# Mutating a nanobody against a Geoalkalibacter nucleotidyltransferase domain-containing protein

Target sequence: MKPILERSRPSVSVVDFSREQLMARLRALLGGEILVSAWLIGSCARGDAKPWSDIDLILVRETDLPFVERPRLFPCLDEMGVPVDLLVYTPEEFSALENHPTSFWRQAQKERLRLI

Starting nanobody (numbered sequentially, not by an antibody scheme): QVQLQESGGGLVQAGGSLRLSCAVSGSIFNIILMGWYRQAPGKQREFVASIASNGKTKYRDSVKGRFTISRDNAKNTVYLQMNSLKPEDTAVYYCNAVRLLDPELLPLGSYWGQGTQVTVSS

Predicted complex (target, then binder):
Amino acid sequence: MKPILERSRPSVSVVDFSREQLMARLRALLGGEILVSAWLIGSCARGDAKPWSDIDLILVRETDLPFVERPRLFPCLDEMGVPVDLLVYTPEEFSALENHPTSFWRQAQKERLRLI
Amino acid sequence: QVQLQESGGGLVQAGGSLRLSCAVSGSIFNIILMGWYRQAPGKQREFVASIASNGKTKYRDSVKGRFTISRDNAKNTVYLQMNSLKPEDTAVYYCNAVRLLDPELLPLGSYWGQGTQVTVSS
Repeated sequence: MKPILERSRPSVSVVDFSREQLMARLRALLGGEILVSAWLIGSCARGDAKPWSDIDLILVRETDLPFVERPRLFPCLDEMGVPVDLLVYTPEEFSALENHPTSFWRQAQKERLRLI
Repeated sequence: QVQLQESGGGLVQAGGSLRLSCAVSGSIFNIILMGWYRQAPGKQREFVASIASNGKTKYRDSVKGRFTISRDNAKNTVYLQMNSLKPEDTAVYYCNAVRLLDPELLPLGSYWGQGTQVTVSS
């Protein structure tokens, strides 16, 4: 049935929001979190997102957790209804990556938009 | 794969000095950051100092001007020179290394030493 196809899709897409609306929702969800900074990157930051695009975030906070476990610190982002890809760094790691430039970091610096 | 061995802790009177060492062995390529953290009883672990692969340093405000982090690449050793020590510097000091595992995906591996006790008596 054609309506069932729509029910099996995510109910919310990044293209259902303007970039300003998307950033406002992200700020509201992250506003209660322990963060030094938060950044929107990727296609949503560039303005070329597609309906199935993920939200890509860089989050900076103190933590003793291993890198791969850090996204679990932000369950609030499940409320976006769109997959959110998190890169969570400590302030020291974030600073070291900015001072150790790769082609990825140069592009991310150009496109990133500050949320917090 | 990265092993960290700390030394140089001990008991010292206020105003004194200590030098901590952290010897690094194992898979040391692509270490982007070395640092020192400390934890006093009943408190959360806190950042003390770091040194990036390009030599840039960062310090907790309360230790600026008293502590100096440095690196000897020939010995794969990072040092923390602690001068003008205060009783509030009393803690277990941990060495930390951060390694970039894949430059295209930017995952990090983080490695910790077992800690060395620093006790500053008044």

All structures and outcomes here were computed rather than measured, with each effect judged by comparing predicted interfaces.

## CDR3 and CDR2 near the target's aromatic residues

The first variant changed L to R at position 105 and P to L at position 107, both in CDR3. Against the target, the pair made for a much better predicted binder. Binder L105 had only grazed target L87, while the longer arginine also brushed Y89 and F104. Binder L107 lay against target F67, as the proline had. Wider reach at 105 or a freer backbone at 107 may have helped, but the two were not separated. This variant became the working design.

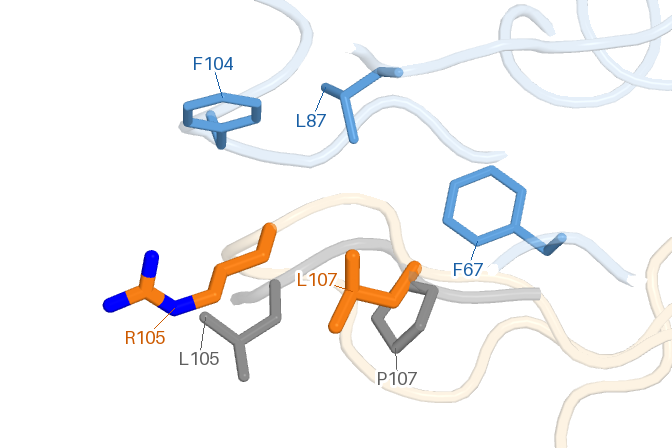
Binder mutations L105R and P107L near target F67, L87 and F104, with old side chains in gray, new ones in orange and target residues in blue. In every panel, a dashed line is a polar contact in that particular model; the description keeps to bonds found in a majority of the models.

With L to P at position 108 of CDR3, predicted binding was far weaker than for the working design. The leucine had rested against target F67, Y89 and E93, whereas the proline variant could not be placed reliably on the target. Proline shortens the side chain and constrains the backbone, and either could have upset the fit. L108 stayed.

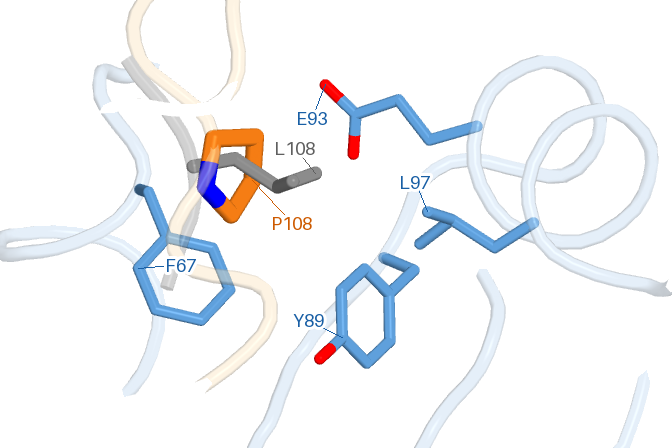
Binder mutation L108P with target F67, Y89, E93 and L97.

The variant with S to M at position 53, in CDR2, was predicted to perform on par with the working design. The serine had lightly touched target H100, and the methionine found no consistent partner. The position seemed to contribute little, and serine was retained.

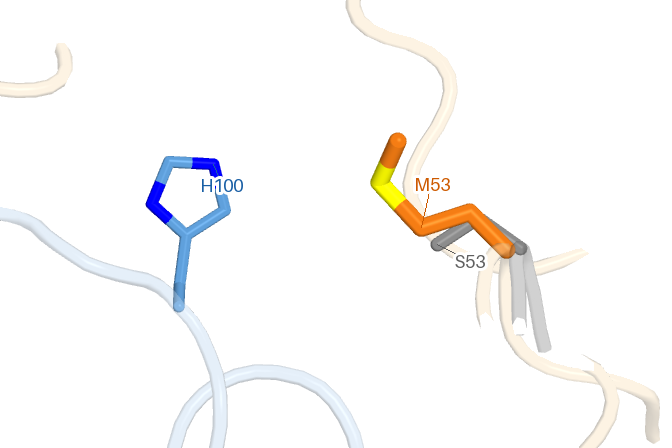
Binder mutation S53M with target H100.

Changing L to M at position 108 made the nanobody bind much worse in the prediction. Methionine kept the contacts with target F67, Y89 and E93 and even reached L97, so lost partners did not explain the result. Perhaps the flexible, unbranched chain filled the site less snugly than leucine. The mutation was dropped.

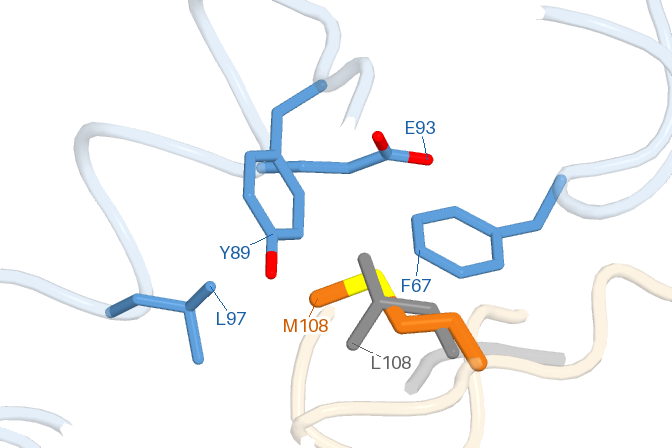
Binder mutation L108M with target F67, Y89, E93 and L97.

L to W at position 108 was computed to be strongly unfavorable for binding. No dependable binding arrangement emerged, possibly because the bulky indole did not fit where leucine met target F67, Y89 and E93. Together with the proline and methionine results, this suggested a site that selected for shape as well as hydrophobicity. The working design was unchanged.

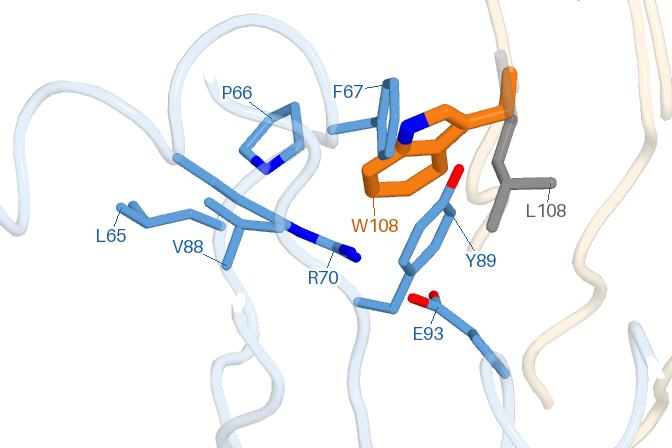
Binder mutation L108W, laid onto the earlier design's pose, with target L65, P66, F67, R70, V88, Y89 and E93.

## CDR1 and the middle of CDR3

I to Q at position 32 in CDR1, together with L to H at position 106 in CDR3, made for a far worse predicted binder. Binder I32 had leaned on target L97 and H100. Binder L106 had nestled against target F104 and W105, with a backbone hydrogen bond to Y89. The variant's placement was too uncertain to read new contacts. Both mutations put polar groups against largely nonpolar surface, but neither could be blamed individually, and neither was kept.

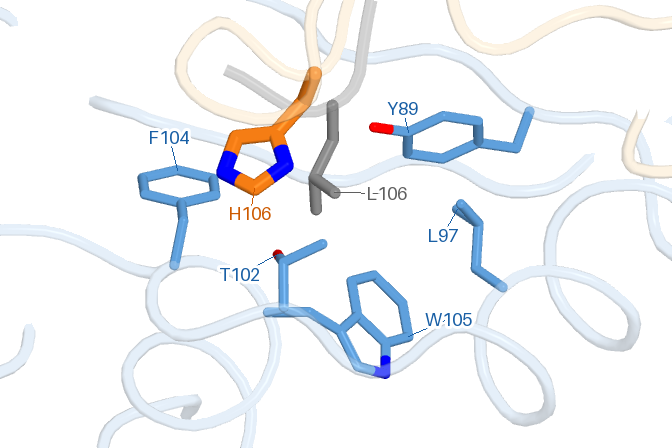
Binder mutation L106H, laid onto the earlier design's pose, with target Y89, L97, T102, F104 and W105.

With I to L at position 28 in CDR1, modelled binding was stronger than for the working design. Neither residue made lasting contact with the target, so the contacts offered no explanation. Moving the side chain's branch point away from the backbone may have influenced the shape of CDR1. L28 joined the working design.

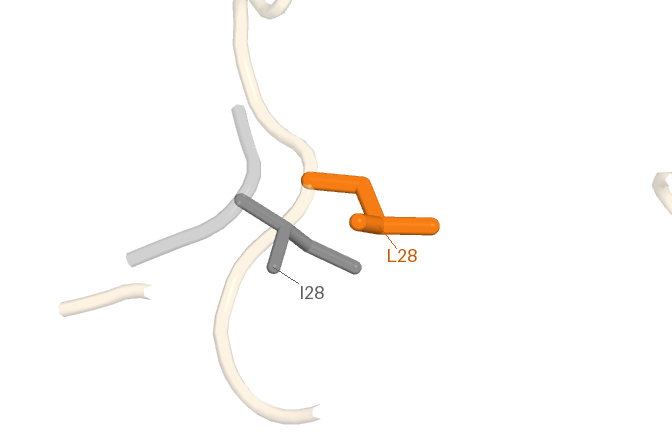
Binder mutation I28L, with no target residue close enough to be drawn.

The variant combining R to K at position 105 with L to W at position 108 was predicted to perform far worse than the working design. It had no trustworthy bound structure to compare with the light contacts of binder R105 or the close ones of L108. Tryptophan alone had already had this effect, so little was learned about lysine. Both mutations were discarded.

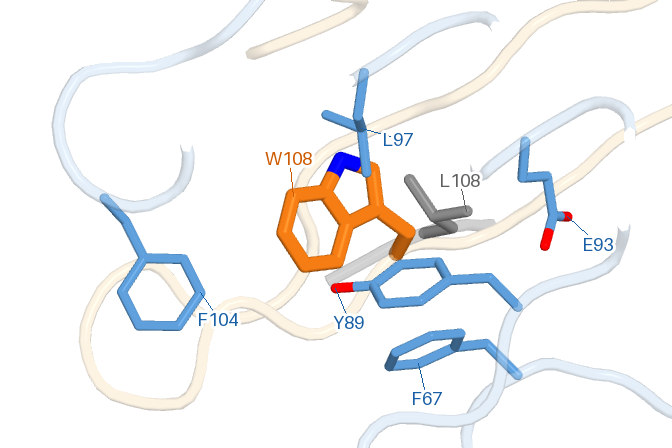
Binder mutation L108W with target F67, Y89, E93, L97 and F104.

Changing R to L at position 105 and L to G at position 107 made the nanobody bind much worse in the prediction. Binder residue 105 lost its light contacts with target Y89 and F104 and only skimmed L87. Glycine at 107, with no side chain, hardly met target F67. Uncovering that aromatic ring was a plausible cost, though it could not be separated from the loss of arginine. R105 and L107 were retained.

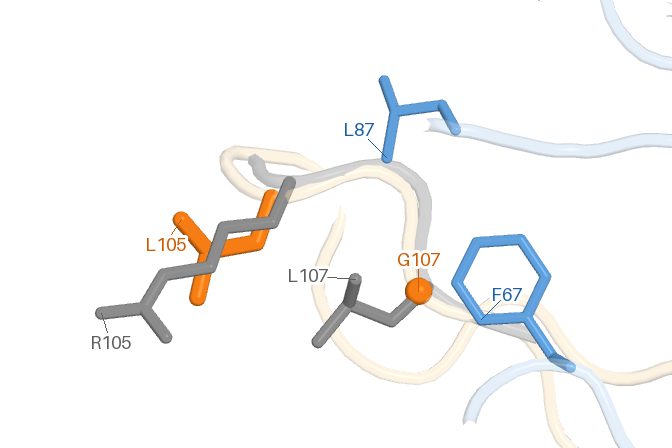
Binder mutations L107G and R105L with target F67 and L87.

## CDR3 beside target residues 102 to 105

P to E at position 103, combined with L to G at position 106, was predicted to be favorable for binding. Binder E103 sat against target T102, as the proline had. Binder G106 gave up the leucine's contacts with target F104 and W105 but preserved the backbone hydrogen bond to Y89.

A large side chain at 106 was therefore dispensable in this setting. Removing a proline and adding a glycine both loosen a backbone, which may have let the loop settle better, although neither mutation was tested alone. Both entered the working design.

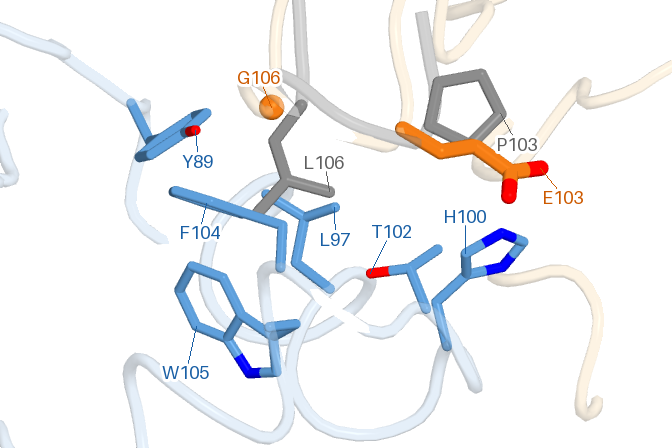
Binder mutations L106G and P103E with target Y89, L97, H100, T102, F104 and W105.

E to G at position 103 and R to T at position 105 made for a worse predicted binder. Binder residue 103 traded its firm contact with target T102 for glancing ones with T102, S103 and F104. The shorter threonine at 105 still brushed target L87 and F104 but no longer reached Y89. Either loss could have mattered, and the variant was set aside.

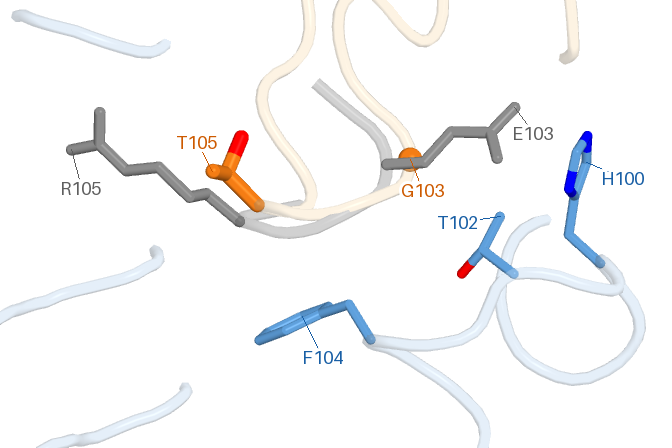
Binder mutations E103G and R105T with target H100, T102 and F104.

## Around the target's acidic residues and F104

With L to F at position 33 in CDR1 and R to K at position 105, predicted binding was far weaker than for the working design. Binder F33 met the same target residues as the leucine, E92, E93 and A96, while K105 lost the light contact with Y89.

Nearby, CDR2 rearranged its contacts. Binder S50 and K58 came away from target E92, and binder K56 lost its hydrogen bond to target S95, although binder S53 gained one to target H100. The larger ring may have pushed CDR2 off this helical surface, but a contribution from the lysine could not be excluded. Neither mutation was carried forward.

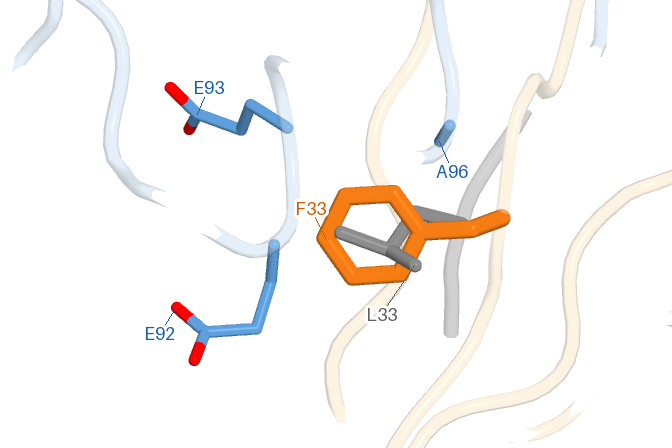
Binder mutation L33F with target E92, E93 and A96.

The variant with S to N at position 110, in CDR3, was expected to bind about as well as the working design. The serine had no regular partner, whereas the asparagine hydrogen-bonded to target R70, E93 and the backbone of F67. Binder R45 also formed a salt bridge with target D64, while binder K56 lost its bond to target S95. The gains may have been offset by that loss, or by the cost of stripping water from polar groups. S110 stayed.

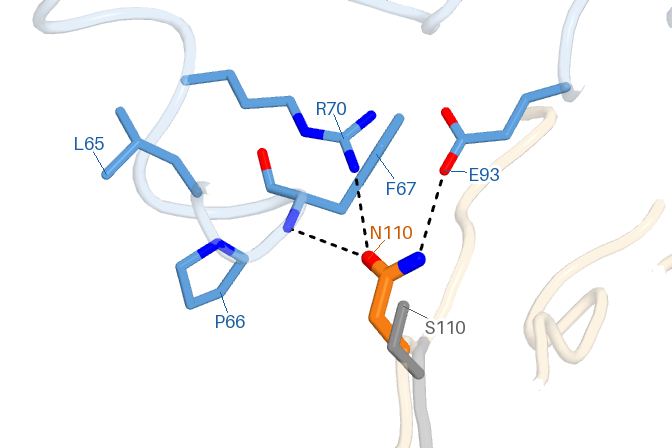
Binder mutation S110N with target L65, P66, F67, R70 and E93.

Changing K to S at position 58 in CDR2 and L to F at position 107 made the nanobody bind better in the prediction. Binder S58 only grazed target E92, where the lysine had lain closely, but F107 kept the contact with target F67 and extended to L87. In the framework, binder R45 gained a salt bridge with target D64, and W112 settled against the same residue. Binder N54 lost contact with target N99.

A broad aromatic ring plausibly suited the hydrophobic F67 and L87 surface, though its effect was not isolated from that of the serine. This variant became the working design.

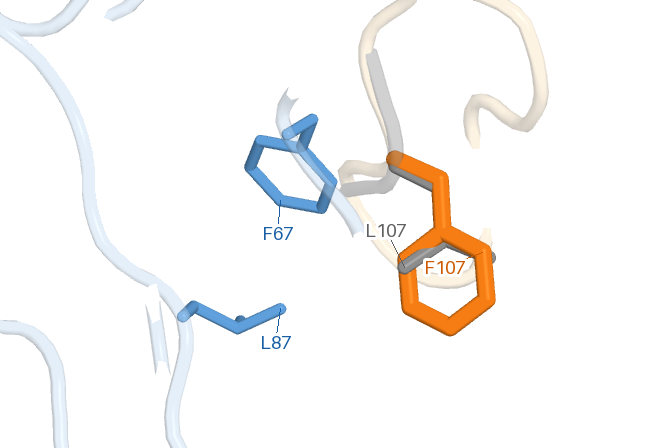
Binder mutation L107F with target F67 and L87.

V to L at position 98, at the base of CDR3, was computed to be strongly unfavorable for binding. Leucine still lay against target E93, but binder L33 lost its contact with that residue and binder W112 left target D64. The extra carbon may have acted as a wedge, holding neighboring parts of the interface apart. V98 was kept.

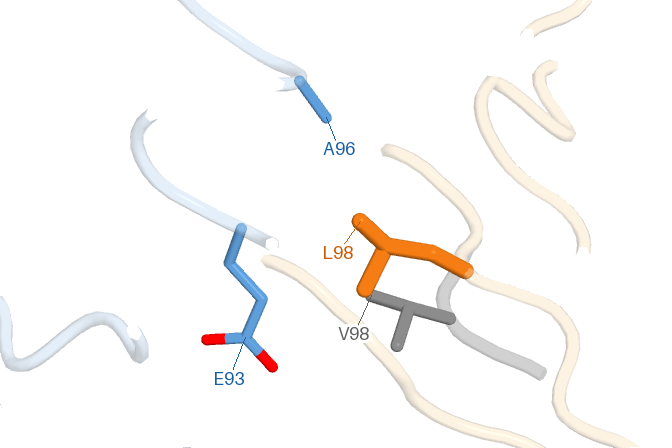
Binder mutation V98L with target E93 and A96.

E to Q at position 104 and R to Y at position 105 made for a worse predicted binder. Binder Q104 brushed target S103 as well as F104, which the glutamate had already grazed. Binder Y105 kept only a faint contact with target F104, losing L87 and Y89. The arginine's reach may have mattered, as might the two charges removed. The working design was unchanged.

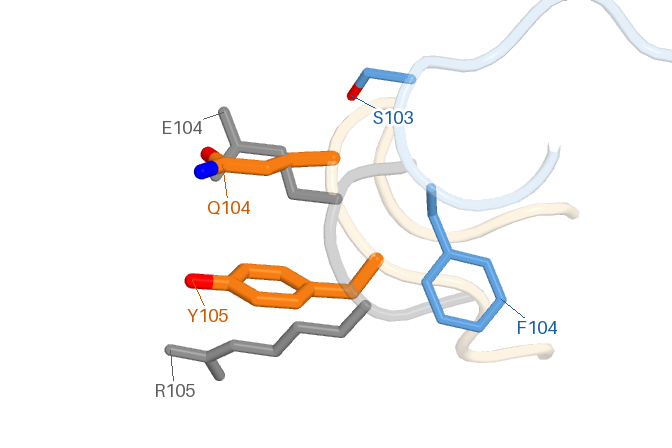
Binder mutations R105Y and E104Q with target S103 and F104.

## The whole interface

The best design carried I28L, K58S, P103E, L105R, L106G and P107F, the last by way of leucine. It was predicted to bind far better than the starting nanobody, with a confidently modelled interface.

Final sequence: QVQLQESGGGLVQAGGSLRLSCAVSGSLFNIILMGWYRQAPGKQREFVASIASNGKTSYRDSVKGRFTISRDNAKNTVYLQMNSLKPEDTAVYYCNAVRLLDEERGFLGSYWGQGTQVTVSS

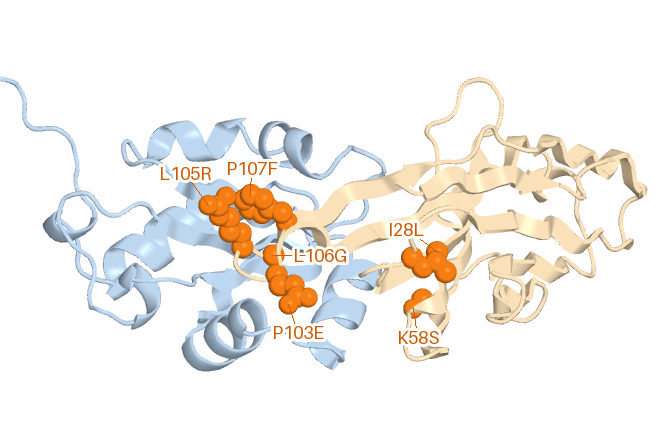
The final complex, with the target in pale blue, the binder in pale orange and side chains that differ from the start as orange spheres.

The predictions favored a CDR3 that covered the target's hydrophobic F67, L87 and Y89 surface. Binder position 108 called for leucine, and 107 did best with a large hydrophobic residue, phenylalanine in the best design. Glycine sufficed at 106, where the backbone hydrogen-bonded to target Y89. Long, charged side chains accompanied the best results at 103, with glutamate against target T102, and at 105, with arginine. Every variant that replaced R105 fared worse, though each also carried another mutation.

On the target's helical face, the predictions favored modest aliphatic side chains, with binder I32 against L97, L33 against E92 and E93, and V98 against E93. Binder F47 and S50 supported these at target E92, binder K56 hydrogen-bonded to target S95, and binder R45 and W112 held target D64. Leucine was preferred to isoleucine at binder position 28, without direct contact.

The predictions argued against proline, methionine or tryptophan at binder position 108 and leucine at 98. Less certainly, because the mutations came in pairs, they disfavored phenylalanine at 33, glycine at 103 or 107, and glutamine at 32 with histidine at 106. Extra bulk at 53 and extra hydrogen bonds at 110 brought no predicted benefit.